Designing a minibinder against an actinomycete heme-binding protein

The target is a heme-binding protein from Actinomycetes: MSTSVTPLTSHDADLLVVAAHRAAETADVKVSVTVLDAGGHLLAFRRDDRAVLISGETSTRKAYTALQLDAPTADLVDAVRPGGPFHTLPTALDRPLLFIAGGVPLHRDGRLIGAIGVGGGAPEQDHQFARAAVEALG

The starting binder is: SLSPLERVEAAEEALRALREAVEEYFYRKNAPDADGDGEEELEVRLKDPDFVAFNRAYFEIMIPLFAARNRLKRQQ

Modelled complex:
Amino acid sequence: MSTSVTPLTSHDADLLVVAAHRAAETADVKVSVTVLDAGGHLLAFRRDDRAVLISGETSTRKAYTALQLDAPTADLVDAVRPGGPFHTLPTALDRPLLFIAGGVPLHRDGRLIGAIGVGGGAPEQDHQFARAAVEALG
Amino acid sequence: SLSPLERVEAAEEALRALREAVEEYFYRKNAPDADGDGEEELEVRLKDPDFVAFNRAYFEIMIPLFAARNRLKRQQ
């Protein structure tokens, strides 16, 4: 019997984007939402018309960071402190990591299948919107 | 004996200690007075092209190692 896991689909990614935006709308917060597959490729993105433009880039970098480290970026804020494993990461990678809450990895059957990132609100809000989307997809 | 999580954490610490030793080398190279260790001197070390190359290799290892640690913690 195969142990492979079904990849995150573009349809799933669309549902995640809608759910994250709905959570942000309920809080009256304007956000950008990015969904990446397991390989780090873009599956879906939407910026609210009134979200600040940088939020598109930050939502993508948060998703990428959560994917690369397989943890919510909310749990990673201390990794860049002096003495931490990432404190010398000023531009070591082509796609820099962003250690700000709002990125959440996506799992299916215990395996990493992608990540979602939310930018534009306060970091704690962005994390909550990302979590709400993951819970809505079920 | 160490659990799988403890082994990965030990490897992470060893790799970080290696980076610190390499940082110390480049610190001494670029600030010959051994008493200096300010933010400006750290920035000078980080711009040395040999350190930049080392630092890229360090993250190629540290990122998947740190991800493995997170997976093991989740499985507990």
């Amino acid at each position: 019997m195969s142990t492979s896991v079904t990849p995150l689909t573009s349809h799933d990614a669309d549902l995640l984007v809608v759910a994250a935006h709905r959570a942000a709308e309920t809080a009256d917060v304007k956000v950008s939402v990015t969904v990446l597959d397991a390989g780090g490729h873009l599956l879906a993105f939407r910026r609210d018309d009134r979200a600040v433009l940088i939020s598109g880039e930050t939502s993508t970098r948060k998703a990428y960071t959560a994917l690369q480290l397989d943890a919510p970026t909310a749990d990673l804020v201390d990794a860049v402190r002096p003495g931490g494993p990432f404190h010398t990461l000023p531009t070591a990678l082509d796609r820099p990591l962003l250690f700000i809450a709002g990125g959440v990895p996506l799992h299916r059957d215990g395996r990493l299948i992608g990540a979602i990132g939310v930018g534009g609100g306060a970091p704690e809000q962005d994390h909550q919107f990302a979590r709400a989307a993951v819970e809505a997809l079920g | 004996s160490l659990s799988p999580l403890e082994r990965v954490e030990a490897a992470e610490e060893a790799l970080r200690a290696l980076r610190e030793a390499v940082e110390e080398y480049f610190y001494r190279k670029n600030a010959p007075d051994a008493d200096g260790d300010g933010e400006e001197e750290l920035e000078v070390r980080l711009k040395d092209p040999d350190f930049v190359a080392f630092n890229r290799a360090y993250f190629e290892i540290m990122i998947p190692l740190f991800a493995a640690r997170n997976r093991l913690k989740r499985q507990q």

All structures and outcomes here are computed, and none has been tested by experiment.

Round 1 tries Ala67→Met and Arg74→Asp in the binder's third helix, and predicted binding is reduced. Ala67 normally rests against target Leu69, while Arg74 forms a salt bridge with target Asp70 and a hydrogen bond with His107. The variant cannot be placed reliably, but an aspartate would plausibly repel Asp70. The starting design remains the incumbent, the best so far.

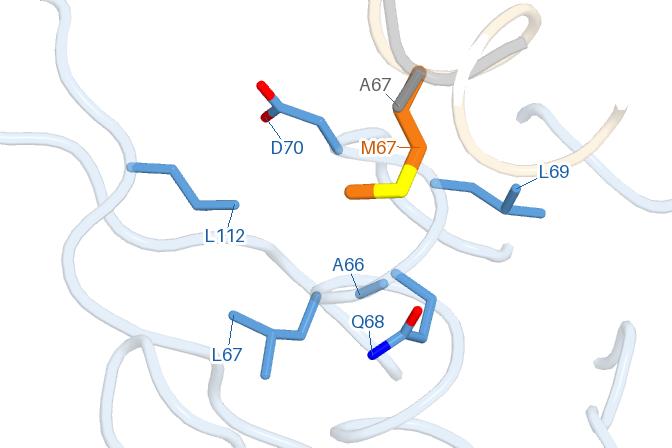
Ala67→Met, overlaid on the incumbent's pose near target Leu69 and Asp70, with the old side chain gray, the new one orange and target residues blue. In every panel, a dashed line is a polar contact in that particular model; the description keeps to bonds found in a majority of the models.

Round 2 combines Arg19→Gly in the first helix with Phe66→Leu, Ala67→Val and Arg71→Lys in the third. Predicted binding is reduced. In the incumbent, Arg19 hydrogen-bonds to a target loop at Gly84, Pro85 and His87, and Phe66 covers target Leu69, Leu76, Pro85 and Phe86. Shrinking either could cost contact, though no dependable pose confirms this.

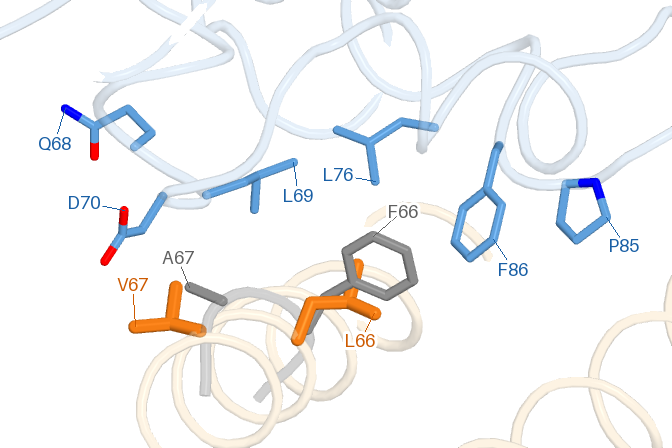
Phe66→Leu and Ala67→Val beside target Leu69, Leu76 and Phe86.

Round 3 pairs Glu23→Thr, in the first helix, with Phe66→Leu, which reduces predicted binding. The modelled complex is uncertain. Threonine may be too short for Glu23's hydrogen bond to target His87, and leucine may fill the hydrophobic patch less well than a ring.

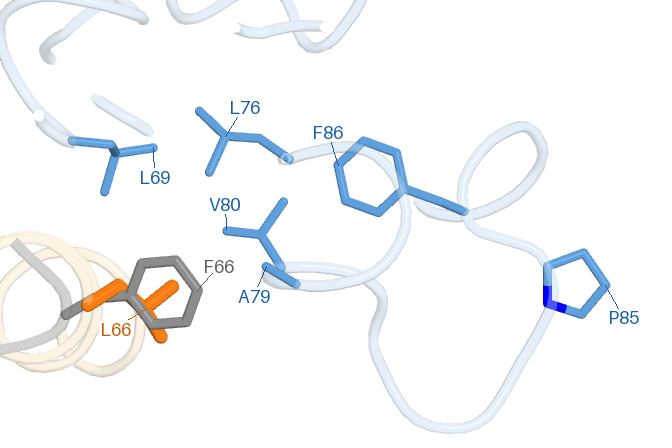
Phe66→Leu among target Leu69, Leu76, Pro85 and Phe86.

With Phe59→Met, Met62→Tyr and Arg74→Gln, all in the third helix, round 4 reduces predicted binding. Phe59 ordinarily lies against target Phe86, Thr88, Leu89 and Ala92, and Met62 against Pro85 and Phe86. No clear pose emerges to separate the effects, although neutral glutamine cannot keep Arg74's salt bridge.

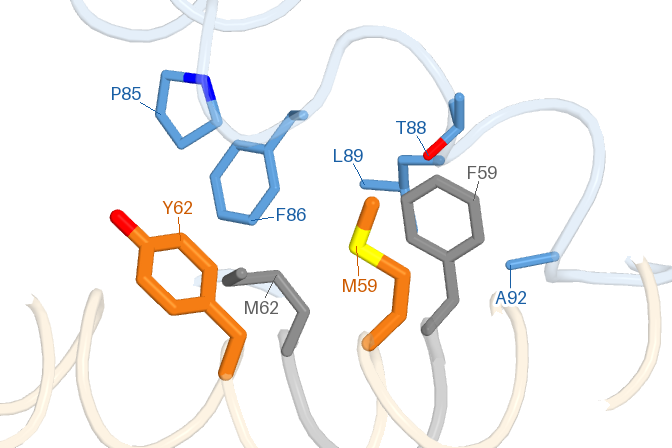
Phe59→Met and Met62→Tyr near target Pro85, Phe86 and Leu89.

Round 5 introduces Gly38→Pro in the second helix, Phe59→Trp and Ala67→Arg. Predicted binding is greatly improved. Pro38 meets target Pro82, where glycine had no steady partner. Trp59 keeps phenylalanine's contacts, reaches target Pro85 and hydrogen-bonds to Thr88; a larger ring with an NH group seems suited to this partly polar loop. Arg67 adds hydrogen bonds to the target backbone at Leu67 and Gln68. Some contacts with target Gly84 and Pro85 disappear elsewhere, and no single substitution can claim the gain. All three enter the new incumbent.

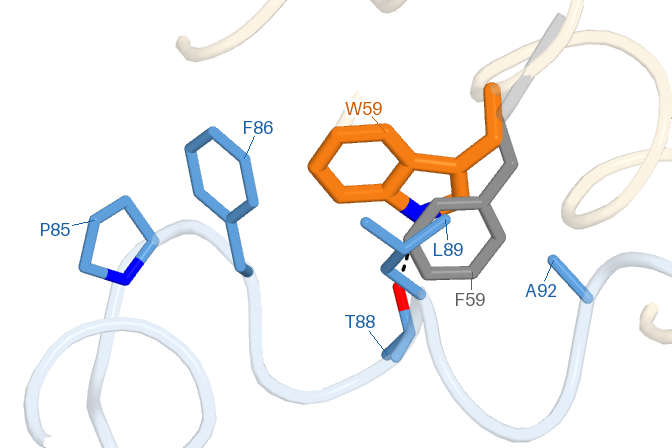
Phe59→Trp against target Pro85, Phe86, Thr88, Leu89 and Ala92.

In round 6, Glu23→Phe, Asn55→Tyr and Arg56→Tyr leave predicted binding sharply reduced. Glu23 and Arg56 only graze the target in the incumbent, but Asn55, in the third helix, hydrogen-bonds to both backbone and side chain of target Thr88. Tyrosine is probably too bulky for that role, though the variant's placement is unresolved.

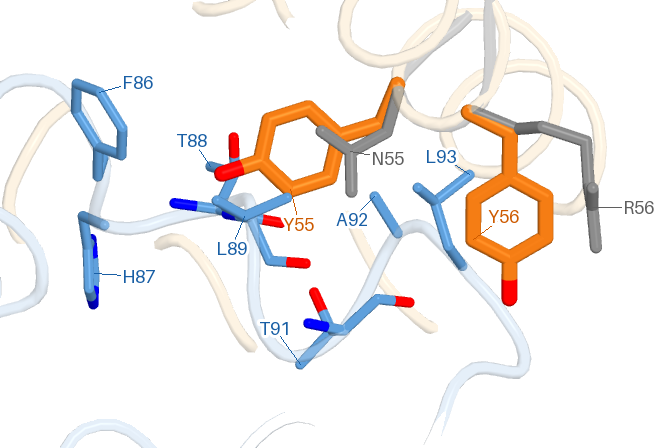
Asn55→Tyr and Arg56→Tyr, overlaid on the incumbent's pose near target Thr88 and Ala92.

Round 7 makes Arg19→Trp, Pro38→Leu and Trp59→Glu, and predicted binding is greatly reduced. These replace the binder's partners for target Pro85, Pro82 and the loop around Leu89. No trustworthy pose results, but burying a charge where tryptophan sat is likely to be costly.

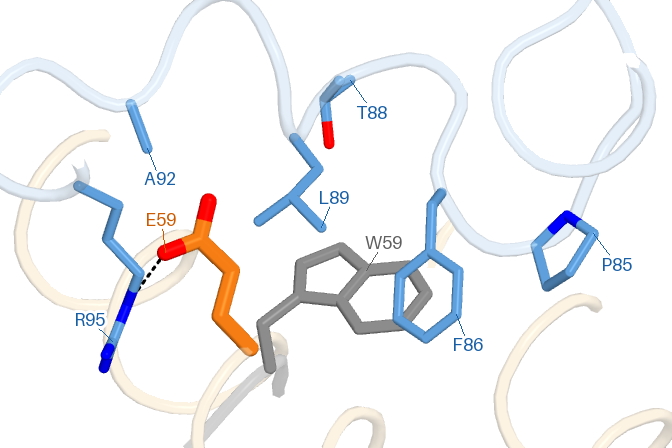
Trp59→Glu near target Phe86, Thr88 and Leu89.

Round 8 tests Arg19→Lys, Arg56→Lys and Arg67→Ala. Predicted binding is much reduced. Alanine cannot make Arg67's hydrogen bonds to the target backbone, and lysine may not reproduce Arg19's bond to target Pro85. Without a reliable complex, the cause stays open.

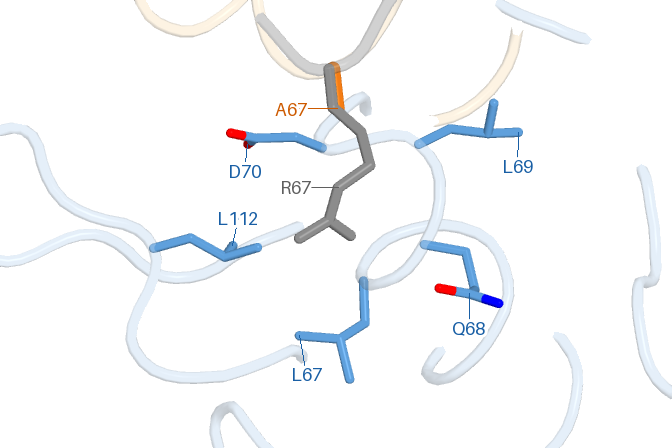
Arg67→Ala beside target Leu67, Gln68 and Leu69.

Round 9 brings Pro38→Ser, Phe51→Trp, Arg67→Gly and Arg71→Lys, greatly reducing predicted binding. The binder finds no convincing placement. Phe51 and Arg71, both in the third helix, contribute little contact in the incumbent, so likelier causes are removing Pro38 from target Pro82 or loosening the helix with glycine.

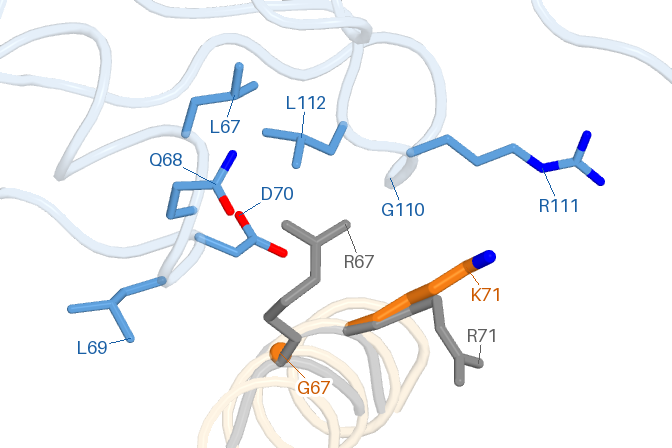
Arg67→Gly and Arg71→Lys, overlaid on the incumbent's pose near target Gln68, Leu69 and Asp70.

For round 10, the substitutions are Glu23→Arg, Arg45→Ala, Phe51→Tyr and Phe66→Tyr, and predicted binding is strongly reduced. Of the original residues, only Phe66 is firmly engaged, among target Leu69, Ala71, Leu76 and Phe86. A hydroxyl may be unwelcome in that greasy patch, although the model is too uncertain to show it.

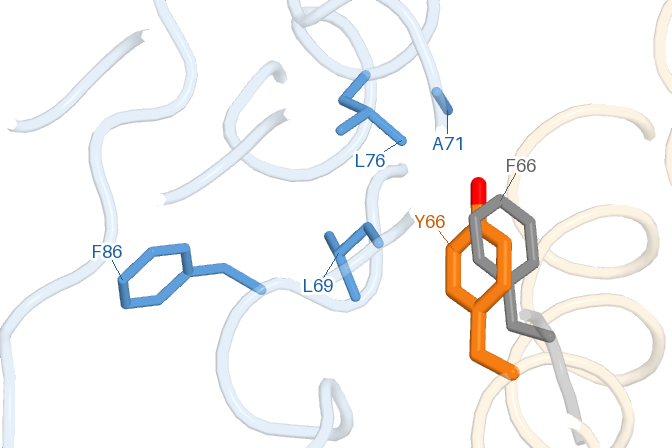
Phe66→Tyr among target Leu69, Ala71, Leu76 and Phe86.

Round 11 applies Leu42→Gln in the second helix, Trp59→Val, Phe66→Met and Arg67→Lys. Predicted binding is reduced. Gln42 merely brushes target His87, whereas leucine leaned on His87 and Thr88. Val59 retains only target Phe86 from tryptophan's broad footprint, Met66 no longer reaches target Leu76, and Lys67 lacks arginine's backbone bonds. New contacts elsewhere, including Glu23's bond to target His87, apparently cannot offset the thinner packing.

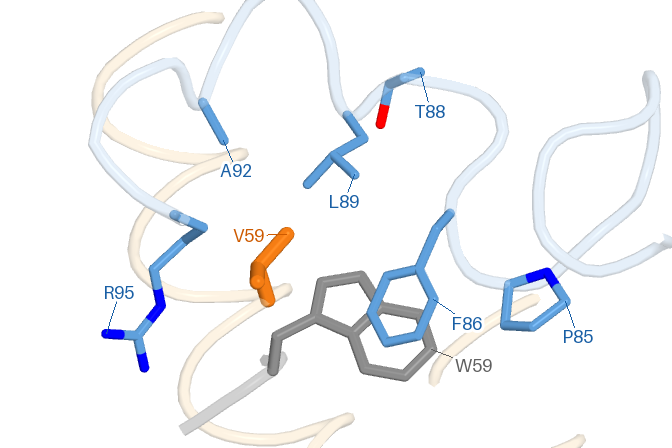
Trp59→Val near target Phe86, Thr88 and Leu89.

Pro4→Ala, Arg56→Lys, Phe66→Tyr and Arg67→Ala make up round 12, where predicted binding is greatly reduced. Pro4, early in the first helix, has no steady target contact. Tyrosine at binder position 66 is again a suspect, but with several changes and no credible pose, it cannot be singled out.

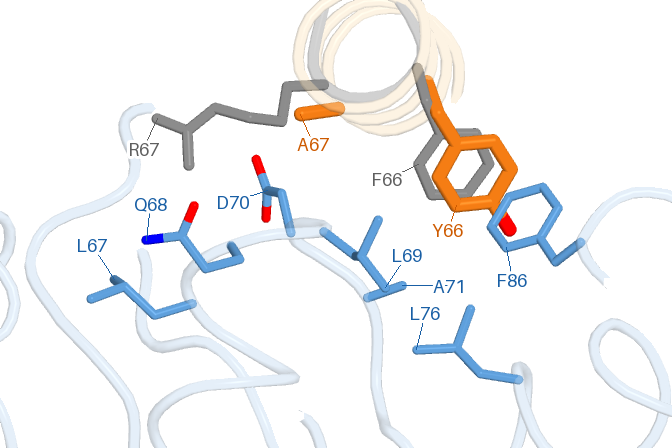
Phe66→Tyr and Arg67→Ala near target Gln68, Leu69 and Leu76.

Round 13 tries Arg16→Leu, Pro38→Ala, Leu42→Phe and Trp59→Tyr, and predicted binding is sharply reduced. Arg16, in the first helix, is idle in the incumbent, while the other three touch the target loop between Pro82 and Ala92. The variant's position is uncertain, but the result suggests that this loop needs particular shapes as well as hydrophobicity.

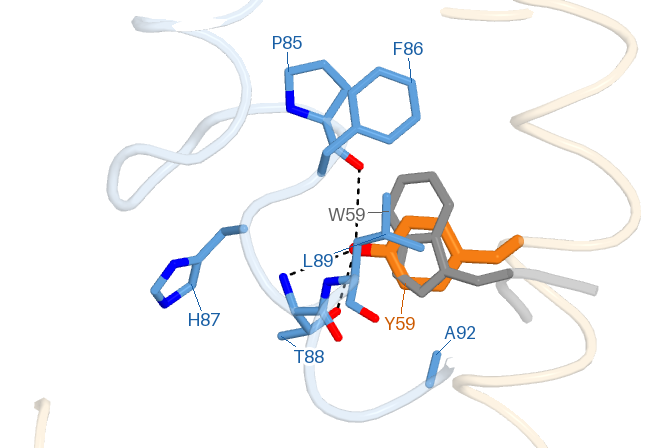
Trp59→Tyr beside target Phe86, Thr88 and Ala92.

Round 14 combines Arg16→Met, Arg19→Leu, Arg67→Ala and Arg71→Gln. Predicted binding is improved. Gln71 hydrogen-bonds to the backbone of target Gly110, where arginine only skimmed Asp70. Met16 and Leu19 lightly touch target Pro85, and Ala67 sits against target Leu69. The backbone bonds of Arg19 and Arg67 are gone, so neither is essential, and Arg67→Ala alone seems an unlikely explanation for rounds 8 and 12. Elsewhere, Glu23 regains its bond to target His87, and Trp59 trades target Pro85 for Leu93. All four substitutions carry forward.

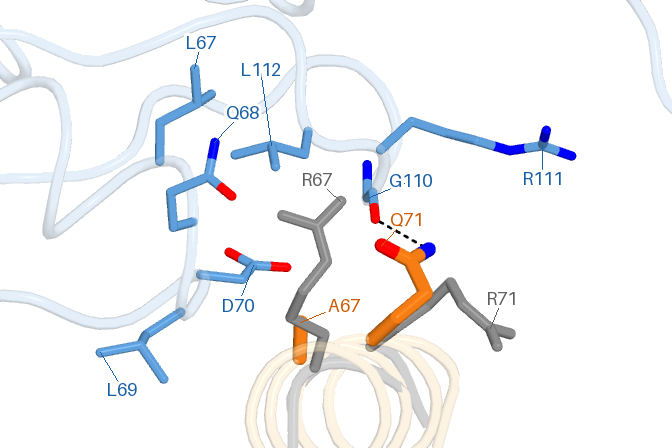
Arg67→Ala and Arg71→Gln near target Leu69, Asp70 and Gly110.

In round 15, Arg45→Leu in the second helix and Ile63→Val in the third improve predicted binding. Leu45 gives up a faint contact with target His87. Val63 keeps target Gln68 and Leu69 but loses Leu89, while Leu42 settles against target Thr88. These small shifts do not clearly explain the gain. Both substitutions join the incumbent.

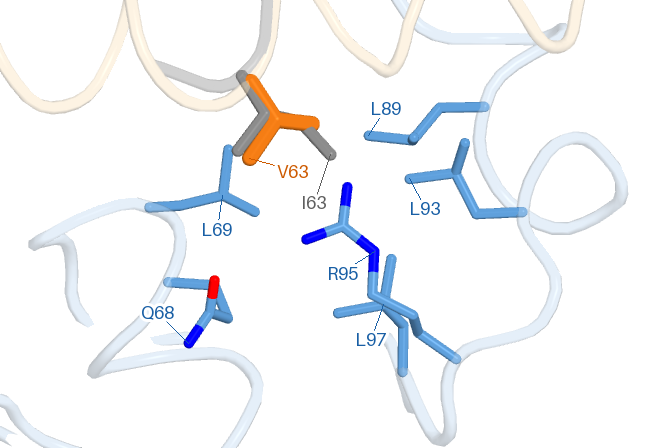
Ile63→Val beside target Gln68, Leu69 and Leu89.

Round 16 pairs Glu23→Tyr with Phe51→Met, and predicted binding is greatly reduced. Tyr23 lies against target His87 and Thr88 but loses glutamate's hydrogen bond to His87. Phe51, which by now rests on target Thr88, gives way to a methionine with no steady contact. Either loss could matter.

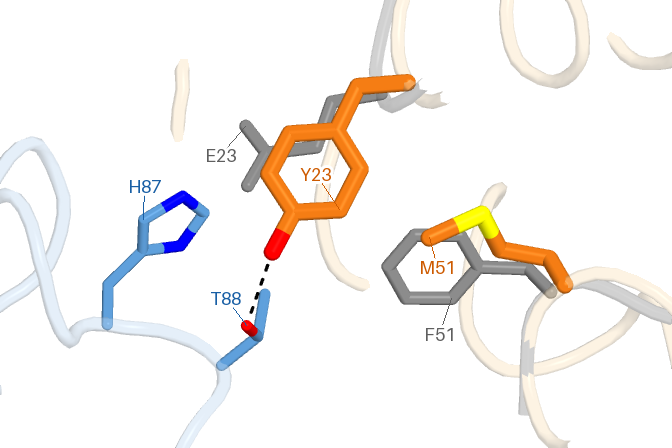
Glu23→Tyr and Phe51→Met near target His87 and Thr88.

Round 17 makes Glu23→Arg, Pro38→Ser and Ala67→Gly. Predicted binding is much reduced. Arg23 touches target Thr88 instead of bonding to His87, Ser38 scarcely reaches target Pro82, and Gly67 loses most of alanine's contact with target Leu69. Phe66 also slips off target Leu76. As in round 16, the result fits a preference for a hydrogen-bond acceptor beside His87, without proving it.

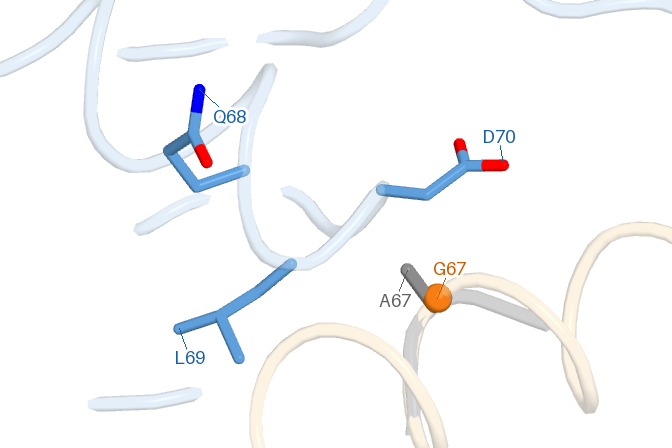
Ala67→Gly beside target Gln68, Leu69 and Asp70.

With Met16→Tyr, Phe51→Ser and Val63→Tyr, round 18 strongly reduces predicted binding. Tyr16 keeps methionine's contact with target Pro85, but Ser51 loses target Thr88, and Tyr63 leaves target Gln68 for Leu93 and Arg95. Thr88 also loses its backbone bond with Asn55 and its packing with Trp59, suggesting that the binder's grip on this loop is disturbed.

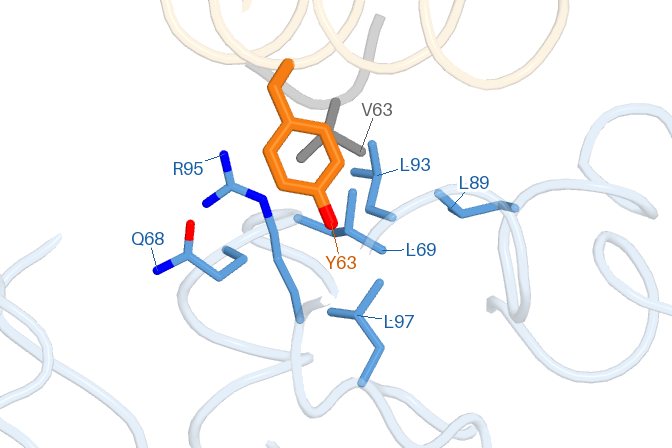
Val63→Tyr near target Leu69, Leu93 and Arg95.

Round 19 changes the third helix with Arg56→Lys, Ala57→Pro, Glu60→Lys and Met62→Phe, and predicted binding is improved. Lys56 forms a salt bridge with target Asp94, which arginine did not, and Phe62 meets the ring of target Phe86, where methionine had no steady contact. Leu42 also picks up target Pro82 and His87. These gains plausibly outweigh losing Glu60's salt bridge to target Arg95. Pro57 has no lasting target contact, and since proline often strains helices, it may just be a passenger. All four are kept.

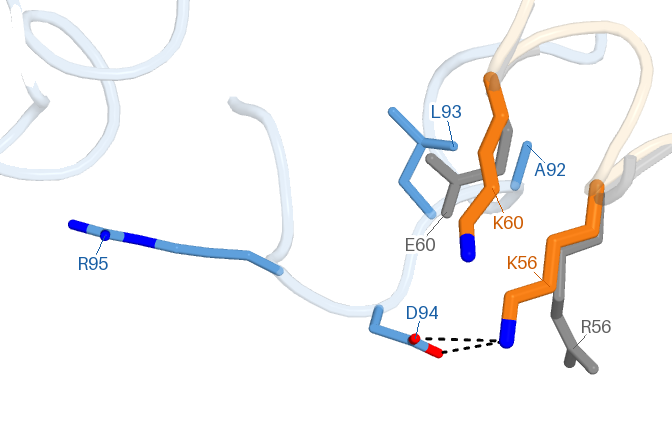
Arg56→Lys and Glu60→Lys near target Leu93, Asp94 and Arg95.

The round 19 design is the best overall, with predicted binding greatly improved over the start: SLSPLERVEAAEEALMALLEAVEEYFYRKNAPDADGDPEEELEVLLKDPDFVAFNKPYWKIFVPLFAARNQLKRQQ

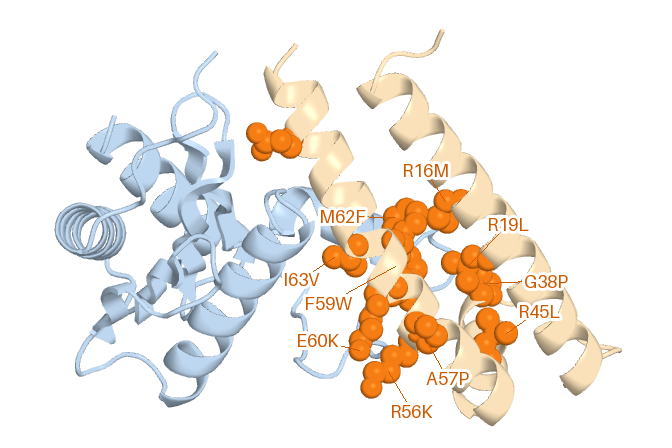
The final complex, with the target pale blue, the binder pale orange and side chains that differ from the start as orange spheres.

The predictions favor a binder whose third helix lays hydrophobic side chains across target Leu69, Leu76 and the loop from Phe86 to Ala92. That means tryptophan at 59, phenylalanine at 51, 62 and 66, and compact residues such as Val63 and Ala67, though arginine also fits at 67. From the other helices, Met16, Pro38 and Leu42 cover the target loop around Pro82, Pro85 and His87.

Around that core, the predictions favor matched polar partners: Glu23 for target His87, Asn55 for target Thr88, Lys56 for target Asp94, Asn70 for the target backbone at Leu69 and Asp70, and Arg74 for target Asp70 and His107. They disfavor designs that replace Trp59 or Phe66, remove the polar groups at 23, 55 or 74, or put tyrosine at 63 or glycine at 67. Because every round changes several residues, these preferences are inferred from combinations.